Reading the interface between a nanobody and ZapA

The starting design is a nanobody modelled against ZapA, a bacterial cell division protein.

Target: MKSIKIKIYNREYNIKTDADEEYIHSLASFLEQRLKENTSQVIDLNIPYPLLLAVFKIADDFFRTKTELEEFKKRAEDRSKQLVQILDDALKNGDSRSAAPSEVSKPARQPGDQQEELFK

Starting design: QVQLVESGGGLVQAGGSLRLSCAASGYPFGFLRMGWYRQAPGKERELVAGIKILDGTTYYADSVKGRFTISRDNAKNTVYLQMNSLKPEDTAVYYCAARIVSYGRTIYWGQGTQVTVSS

Folding the sequences together gives this model.
């Protein structure tokens, strides 16, 4: 568990979590934006800490599931494109061409493929 | 689903400039890291520049520092790569890339745009 400082409006909160710090700040920004959408006036808002933690947990559950869904959709789309390509090649191969070489733009099949952990 | 749409590539003489754009959709922008990779013929794809969308933290490959600038426009969900003082060595297909912060391990790729720098 580490303590991450976030700011919502003009108040700071310490969130104890094992989650990545960049992600926690993204969650905090998301929550602040949703608060702004539901009020026409910025005031000194003091969020009770237990409520803040509960909202963070709900948001985390949402974004964990959303990310899993996005990655599932990506895999399904990649599979569908492969199938379409195979069918297109078979239809053109009434011309006798049998396989589309995939000019493989990285056929990343598995979560945890370590191609680029990212920009850091 | 995360979608990336690139524009701005083309042919330019050495010493010239180009600006690439990449519009992102299908996921909240502030949860993304975005950047640009490039791949020259016969070479592996390499990260050129990157940006954390939430706080604007940037990364540049040594070969482009001082010449390329990455930036973002949160209102348009768009990342830009300003490429100045272009060299023939910068000739490559440039790909916009994105990753979802924390839980995401997949890199989402744009279609690529050709940049050609003539001497």
């Amino acid at each position: 568990m580490k303590s991450i400082k976030i700011k919502i409006y003009n108040r700071e909160y310490n969130i104890k979590t094992d989650a990545d710090e960049e992600y926690i700040h993204s969650l905090a920004s998301f929550l602040e934006q949703r608060l702004k959408e539901n009020t026409s006036q910025v005031i000194d808002l003091n969020i009770p800490y237990p409520l803040l933690l509960a909202v963070f947990k709900i948001a985390d559950d949402f974004f964990r599931t959303k990310t899993e869904l996005e990655e599932f959709k990506k895999r399904a789309e990649d599979r569908s494109k492969q199938l379409v390509q195979i069918l297109d090649d078979a239809l053109k191969n009434g011309d006798s061409r049998s396989a589309a070489p995939s000019e493989v733009s990285k056929p990343a099949r598995q979560p945890g493929d370590q191609q680029e952990e990212l920009f850091k | 689903q995360v979608q990336l749409v690139e524009s701005g590539g083309g042919l330019v003489q050495a010493g010239g400039s180009l600006r690439l754009s990449c519009a992102a959709s299908g996921y909240p922008f502030g949860f993304l890291r975005m950047g640009w990779y490039r791949q020259a013929p016969g070479k592996e794809r390499e990260l050129v520049a990157g940006i954390k969308i939430l706080d604007g933290t940037t990364y540049y490959a040594d070969s482009v520092k001082g010449r390329f600038t990455i930036s973002r426009d949160n209102a348009k969900n768009t990342v830009y790569l300003q490429m100045n003082s272009l060299k023939p060595e910068d000739t490559a297909v440039y790909y916009c890339a994105a990753r979802i912060v924390s839980y995401g391990r997949t890199i989402y790729w744009g279609q690529g745009t050709q940049v050609t720098v003539s001497s």

Numbering runs sequentially along each chain, without an antibody scheme. The binder's CDR1 and CDR3 lie across two helical stretches of the target, around Glu22 to Phe30 and Asp60 to Lys74. CDR2 meets the first stretch, and several binder residues reach the target's C-terminal tail. All structures and binding effects here come from calculation, not experiment.

The first variant is F31I+R105K. Binder Phe31 nestles among target Tyr23, Ser26, Leu27, Phe30 and Phe63, while Arg105 makes a backbone hydrogen bond to target Glu71. Predicted binding is greatly reduced, and no reliable pose emerges. Lysine preserves the charge, so suspicion falls on isoleucine failing to fill an aromatic pocket.

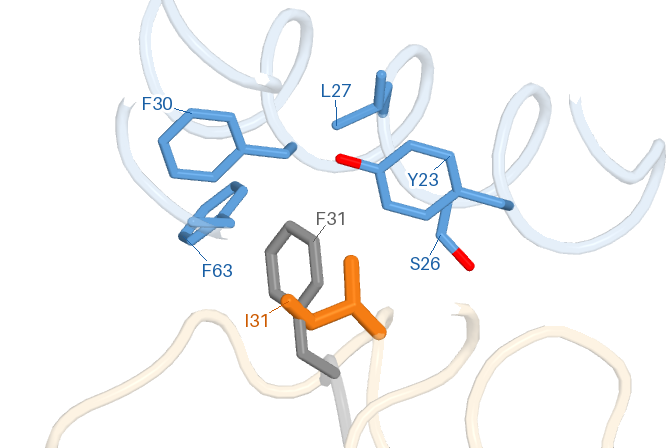
F31I with target Tyr23, Ser26, Leu27, Phe30 and Phe63; the old side chain is gray, the new one orange and the target blue. Throughout, dashed lines are the polar contacts of just the one model drawn; the description keeps to bonds found in a majority of the models.

In Y27R+R105Y, the outgoing Tyr27 rests against target Lys66 and Glu70 and hydrogen-bonds to Thr67, and Arg105 bonds to target Glu71. Predicted affinity is lower. Arg27 forms a salt bridge with Glu70 but sits near the positive Lys66, which may offset it. Tyr105 finds no lasting partner.

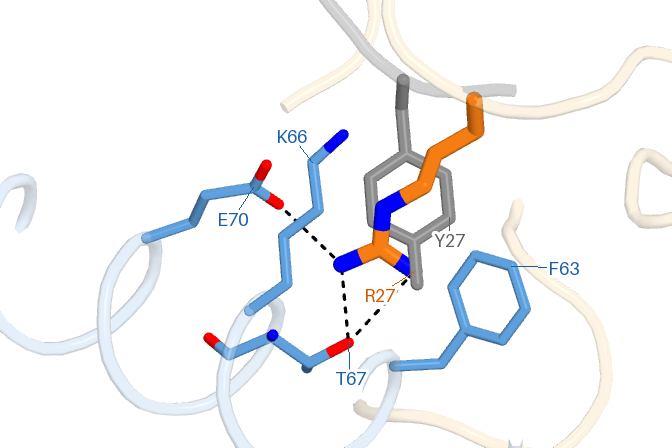
Y27R beside target Phe63, Lys66, Thr67 and Glu70.

Next, S102N+G104Y alters CDR3, where Ser102 touches target Tyr23 and Gly104 grazes Thr67 and Glu71. Predicted binding is essentially unchanged. Asn102 hydrogen-bonds to target Thr67, and Tyr104 covers Thr67, Glu68 and Glu71. Binder Tyr103 loses Thr67, however, so the loop may simply be trading contacts.

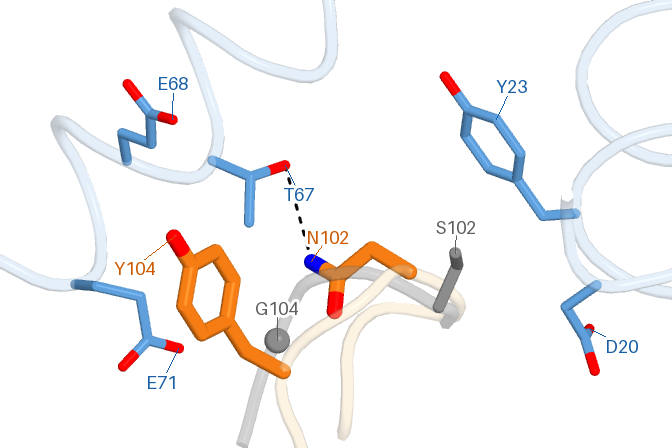
S102N+G104Y with target Asp20, Tyr23, Thr67, Glu68 and Glu71.

Y59P+Y103D replaces Tyr59, which brushes target Phe119, and Tyr103, which lies against target Tyr23, Arg64 and Thr67 and hydrogen-bonds to Asp60 and Arg64. The prediction comes out about level. Pro59 meets Phe119, and Asp103 forms a salt bridge with Arg64, perhaps compensating for the lost ring.

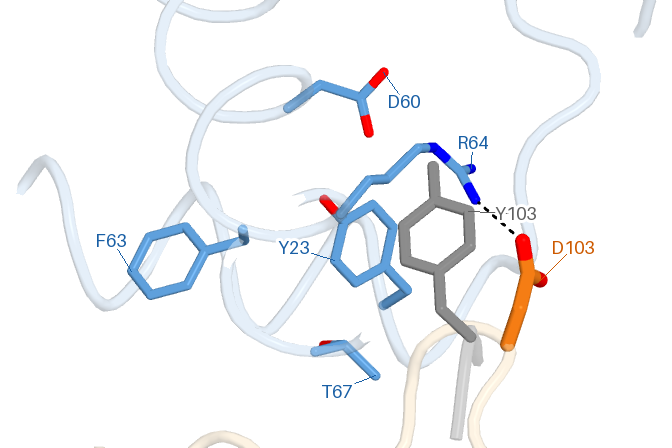
Y103D near target Tyr23, Asp60, Phe63, Arg64 and Thr67.

R99M+I107Y changes residues that touch the target's tail at Leu118 and Glu116, respectively. Predicted affinity hardly moves. Tyr107 reaches target Gly112 and Leu118, while Met99 only skims Leu118. The tail, probably flexible, seems to accommodate the pair without net benefit.

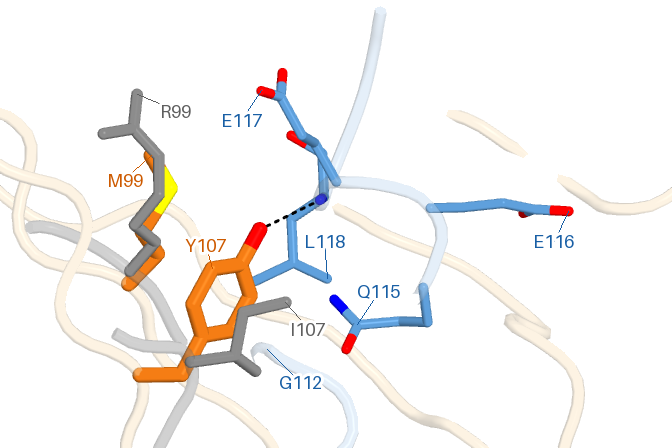
R99M+I107Y with target Gly112, Gln115, Glu116, Glu117 and Leu118.

With S102Y+G104R, larger residues replace the serine beside target Tyr23 and the glycine near Thr67 and Glu71. This variant is inferior by the score. Tyr102 still touches Tyr23, and Arg104 pairs with target Glu117, but binder Tyr103 loses Tyr23 and Leu54 loses target Ser26. A salt bridge to the tail may be poor payment for those helix contacts.

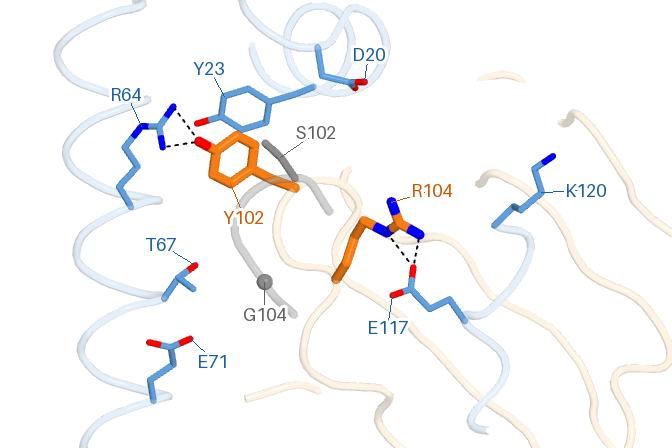
S102Y+G104R among target Asp20, Tyr23, Arg64, Thr67, Glu71, Glu117 and Lys120.

R33L+Y103H exchanges Arg33, which forms a salt bridge with target Glu22 and touches Phe119, along with the tyrosine bonded to target Asp60 and Arg64. Predicted affinity is far lower, and the complex cannot be placed with confidence. Since position 103 has tolerated aspartate, the lost arginine is the likelier cause, though histidine may contribute.

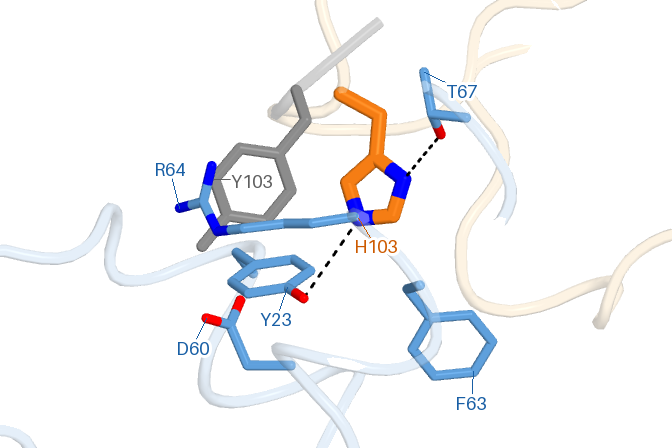
Y103H with target Tyr23, Asp60, Phe63, Arg64 and Thr67.

R105L+I107L puts leucine in place of the arginine whose backbone bonds to target Glu71 and the isoleucine against Glu116. Predicted binding is improved, and this becomes the running best. Leu105 touches target Glu117, and Leu107 spans Glu116, Glu117 and Leu118. Broader packing along the tail is a plausible reason, as is a new hydrogen bond from binder Ser102 to target Thr67.

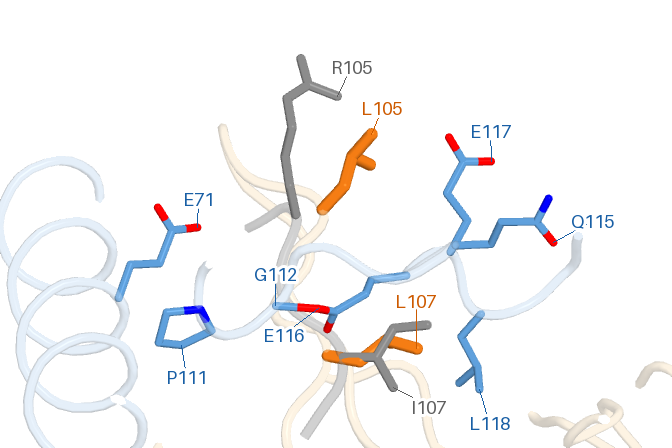
R105L+I107L with target Glu71, Pro111, Gly112 and Gln115 through Leu118.

On that background comes F31Y+R33T. Phe31 fills the pocket by target Phe30 and Phe63, and Arg33 holds target Glu22 and now the backbone of Leu118. The variant falls far behind in the prediction, with no dependable pose. Burying a hydroxyl in a greasy pocket and removing a salt bridge could each be costly, and this pair cannot separate them.

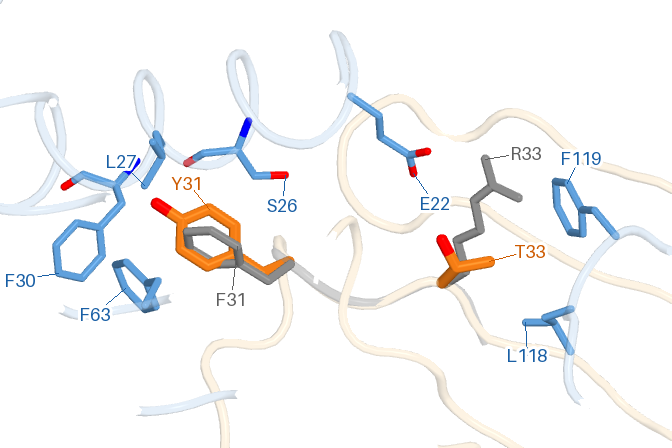
F31Y+R33T laid onto the earlier design's pose, with target Glu22, Ser26, Leu27, Phe30, Phe63, Leu118 and Phe119.

K52N+L107D replaces Lys52, which contacts target Glu22 and Phe119, and Leu107, which lies along target Glu116 to Leu118. Predicted binding is sharply reduced, and the placement is uncertain. Both mutations make the binder more negative opposite acidic target residues, so unfavorable charge is a reasonable explanation.

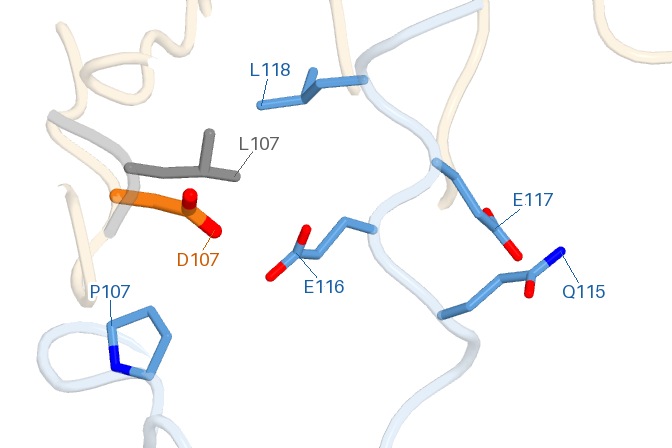
L107D with target Pro107 and Gln115 through Leu118.

Y27F+G104D removes the hydroxyl from Tyr27, a hydrogen-bond partner of target Thr67, and adds an acid where glycine skims target Glu71. It comes out behind the running best in the prediction. The pose shifts: Phe27 meets target Phe63 and Lys66, and binder Gln1 and Val2 lose their backbone bonds to target Glu70. Asp104 has no stable contact and may be repelled by nearby glutamates.

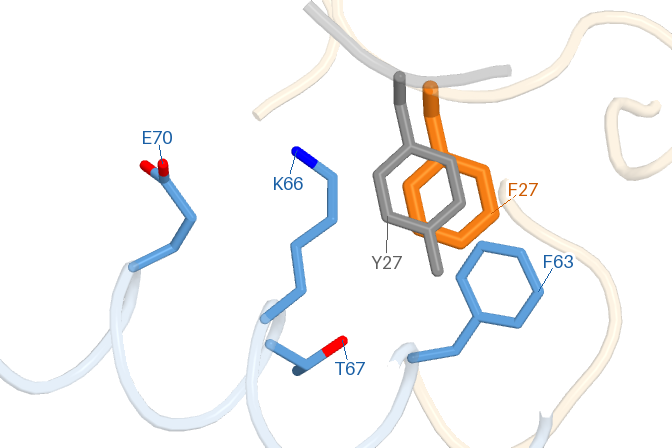
Y27F beside target Phe63, Lys66, Thr67 and Glu70.

In L54I+L105R, the leucines being replaced touch target His25 and Glu117, respectively. Predicted affinity is higher, and both mutations are carried forward. Ile54 contacts target His25 and Ser26, while the restored Arg105 and its neighbor Thr106 make backbone bonds to target Glu71. Better seating on both helices may explain the gain. Leu105 appears dispensable, which hints that Leu107 was the useful part of their earlier pairing.

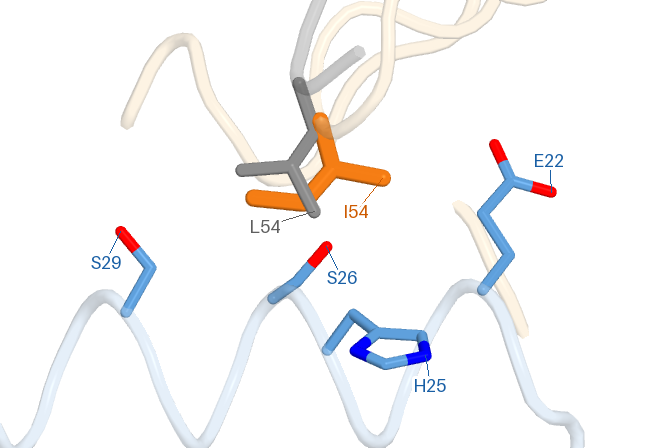
L54I with target Glu22, His25, Ser26 and Ser29.

I100V+L107I trims Ile100, which rests on target Thr67 and Glu70, and reshapes Leu107, which touches target Glu116 and Leu118. By the score, it is greatly inferior. Neither new residue keeps a consistent contact, and binder Tyr27 loses its bond to Thr67. The starting design accommodates Ile107, so shortening position 100 probably adds to the damage.

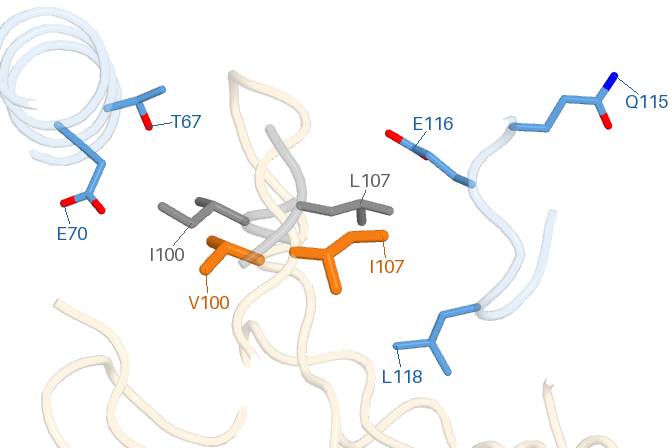
I100V+L107I with target Thr67, Glu70, Gln115, Glu116 and Leu118.

Y59D+S102D introduces acids where Tyr59 meets target Phe119 and Ser102 meets target Tyr23. Predicted affinity is much lower, with no trustworthy pose. Both positions have accepted an uncharged replacement, so the trouble may be charge pressed against aromatic rings on a largely acidic surface.

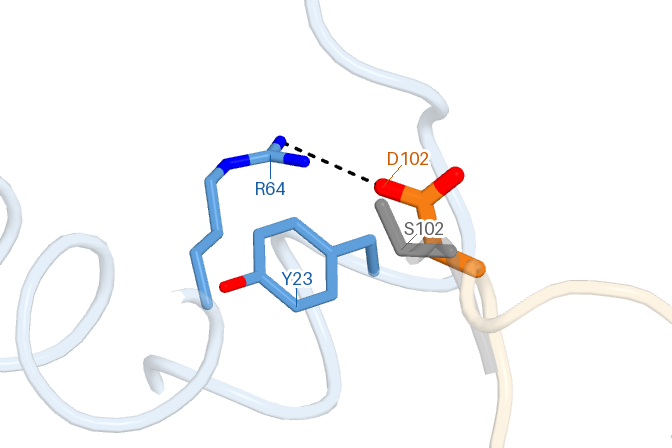
S102D near target Tyr23 and Arg64.

G50I+G104Y enlarges two glycines, one just reaching target Phe119 and the other Thr67 and Glu71. Predicted binding is reduced. Ile50 touches target Leu118, and Tyr104 again covers Thr67, Glu68 and Glu71. Meanwhile binder Lys52 and Tyr59 lose Phe119, and Ile100 loses Thr67. Tyr104 was tolerated in another pairing, so Ile50 may be displacing the tail.

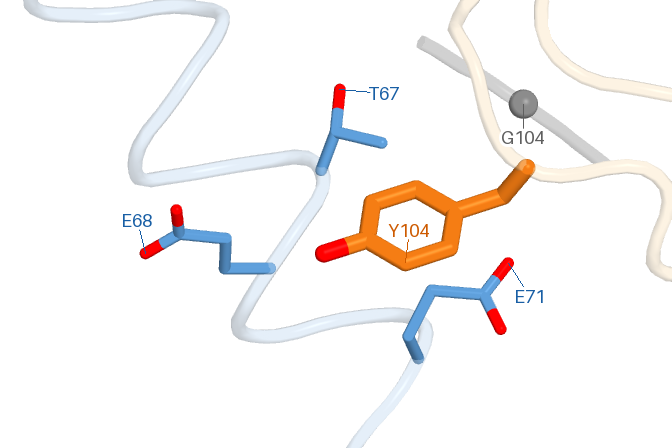
G104Y against target Thr67, Glu68 and Glu71.

Y27F+D55S changes the tyrosine that touches target Lys66, Thr67 and Glu70, plus an aspartate with no persistent target contact. The variant is superior by the score and becomes the running best. Phe27 leans on target Phe63 and Lys66, and binder Pro28 regains Phe63. Ser55 makes no steady contact, though shedding a negative charge could help. Y27F also appeared in a losing variant, so its value seems to depend on its surroundings, and neither mutation can take sole credit.

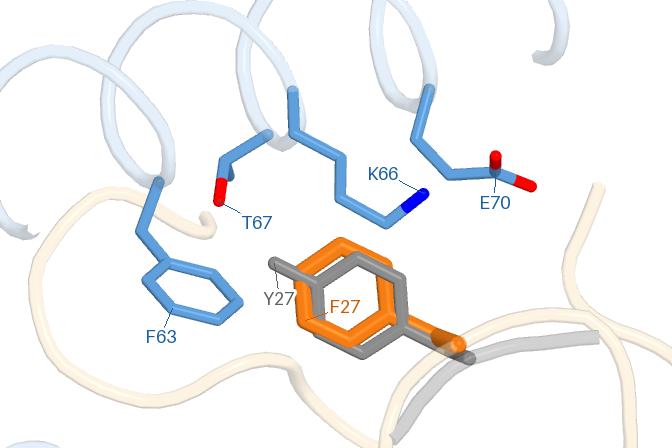
Y27F with target Phe63, Lys66, Thr67 and Glu70.

This design, carrying Y27F+L54I+D55S+I107L, is the best overall. It comes out far ahead of the start in the prediction, with a confidently modelled interface.

Final design: QVQLVESGGGLVQAGGSLRLSCAASGFPFGFLRMGWYRQAPGKERELVAGIKIISGTTYYADSVKGRFTISRDNAKNTVYLQMNSLKPEDTAVYYCAARIVSYGRTLYWGQGTQVTVSS

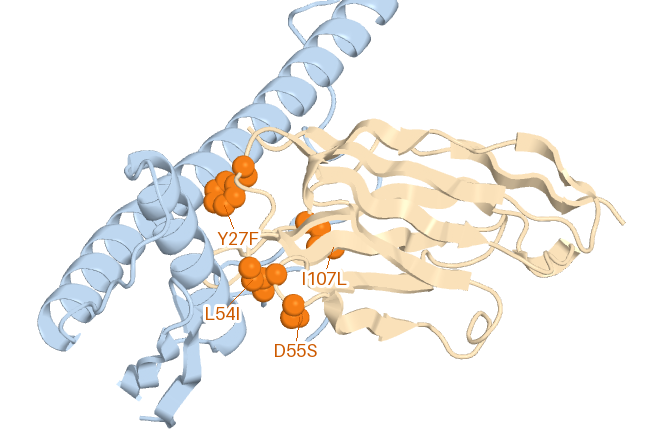
The final complex, with the target pale blue, the binder pale orange and side chains that differ from the start as orange spheres.

The predictions favor a binder with Phe31 in the pocket formed by target Tyr23, Leu27, Phe30 and Phe63, and with Arg33 and Lys52 facing target Glu22. Around this core they favor nonpolar side chains: Phe27 and Pro28 by target Phe63, Ile54 by target His25 and Ser26, Ile100 on target Thr67 and Glu70, and Leu107 along the tail. Binder positions 105 and 106 hold target Glu71 through their backbone, and position 103 suits a polar partner for target Arg64 or Asp60, with tyrosine retained.

The predictions discourage altering binder positions 31 or 33, shortening 100, filling 50, or placing arginine at 27 near target Lys66. They also discourage added acids, except opposite target Arg64, and give no reason to replace the binder's small Ser102 and Gly104. Because every variant changes a pair of residues, these preferences for individual positions remain inferences.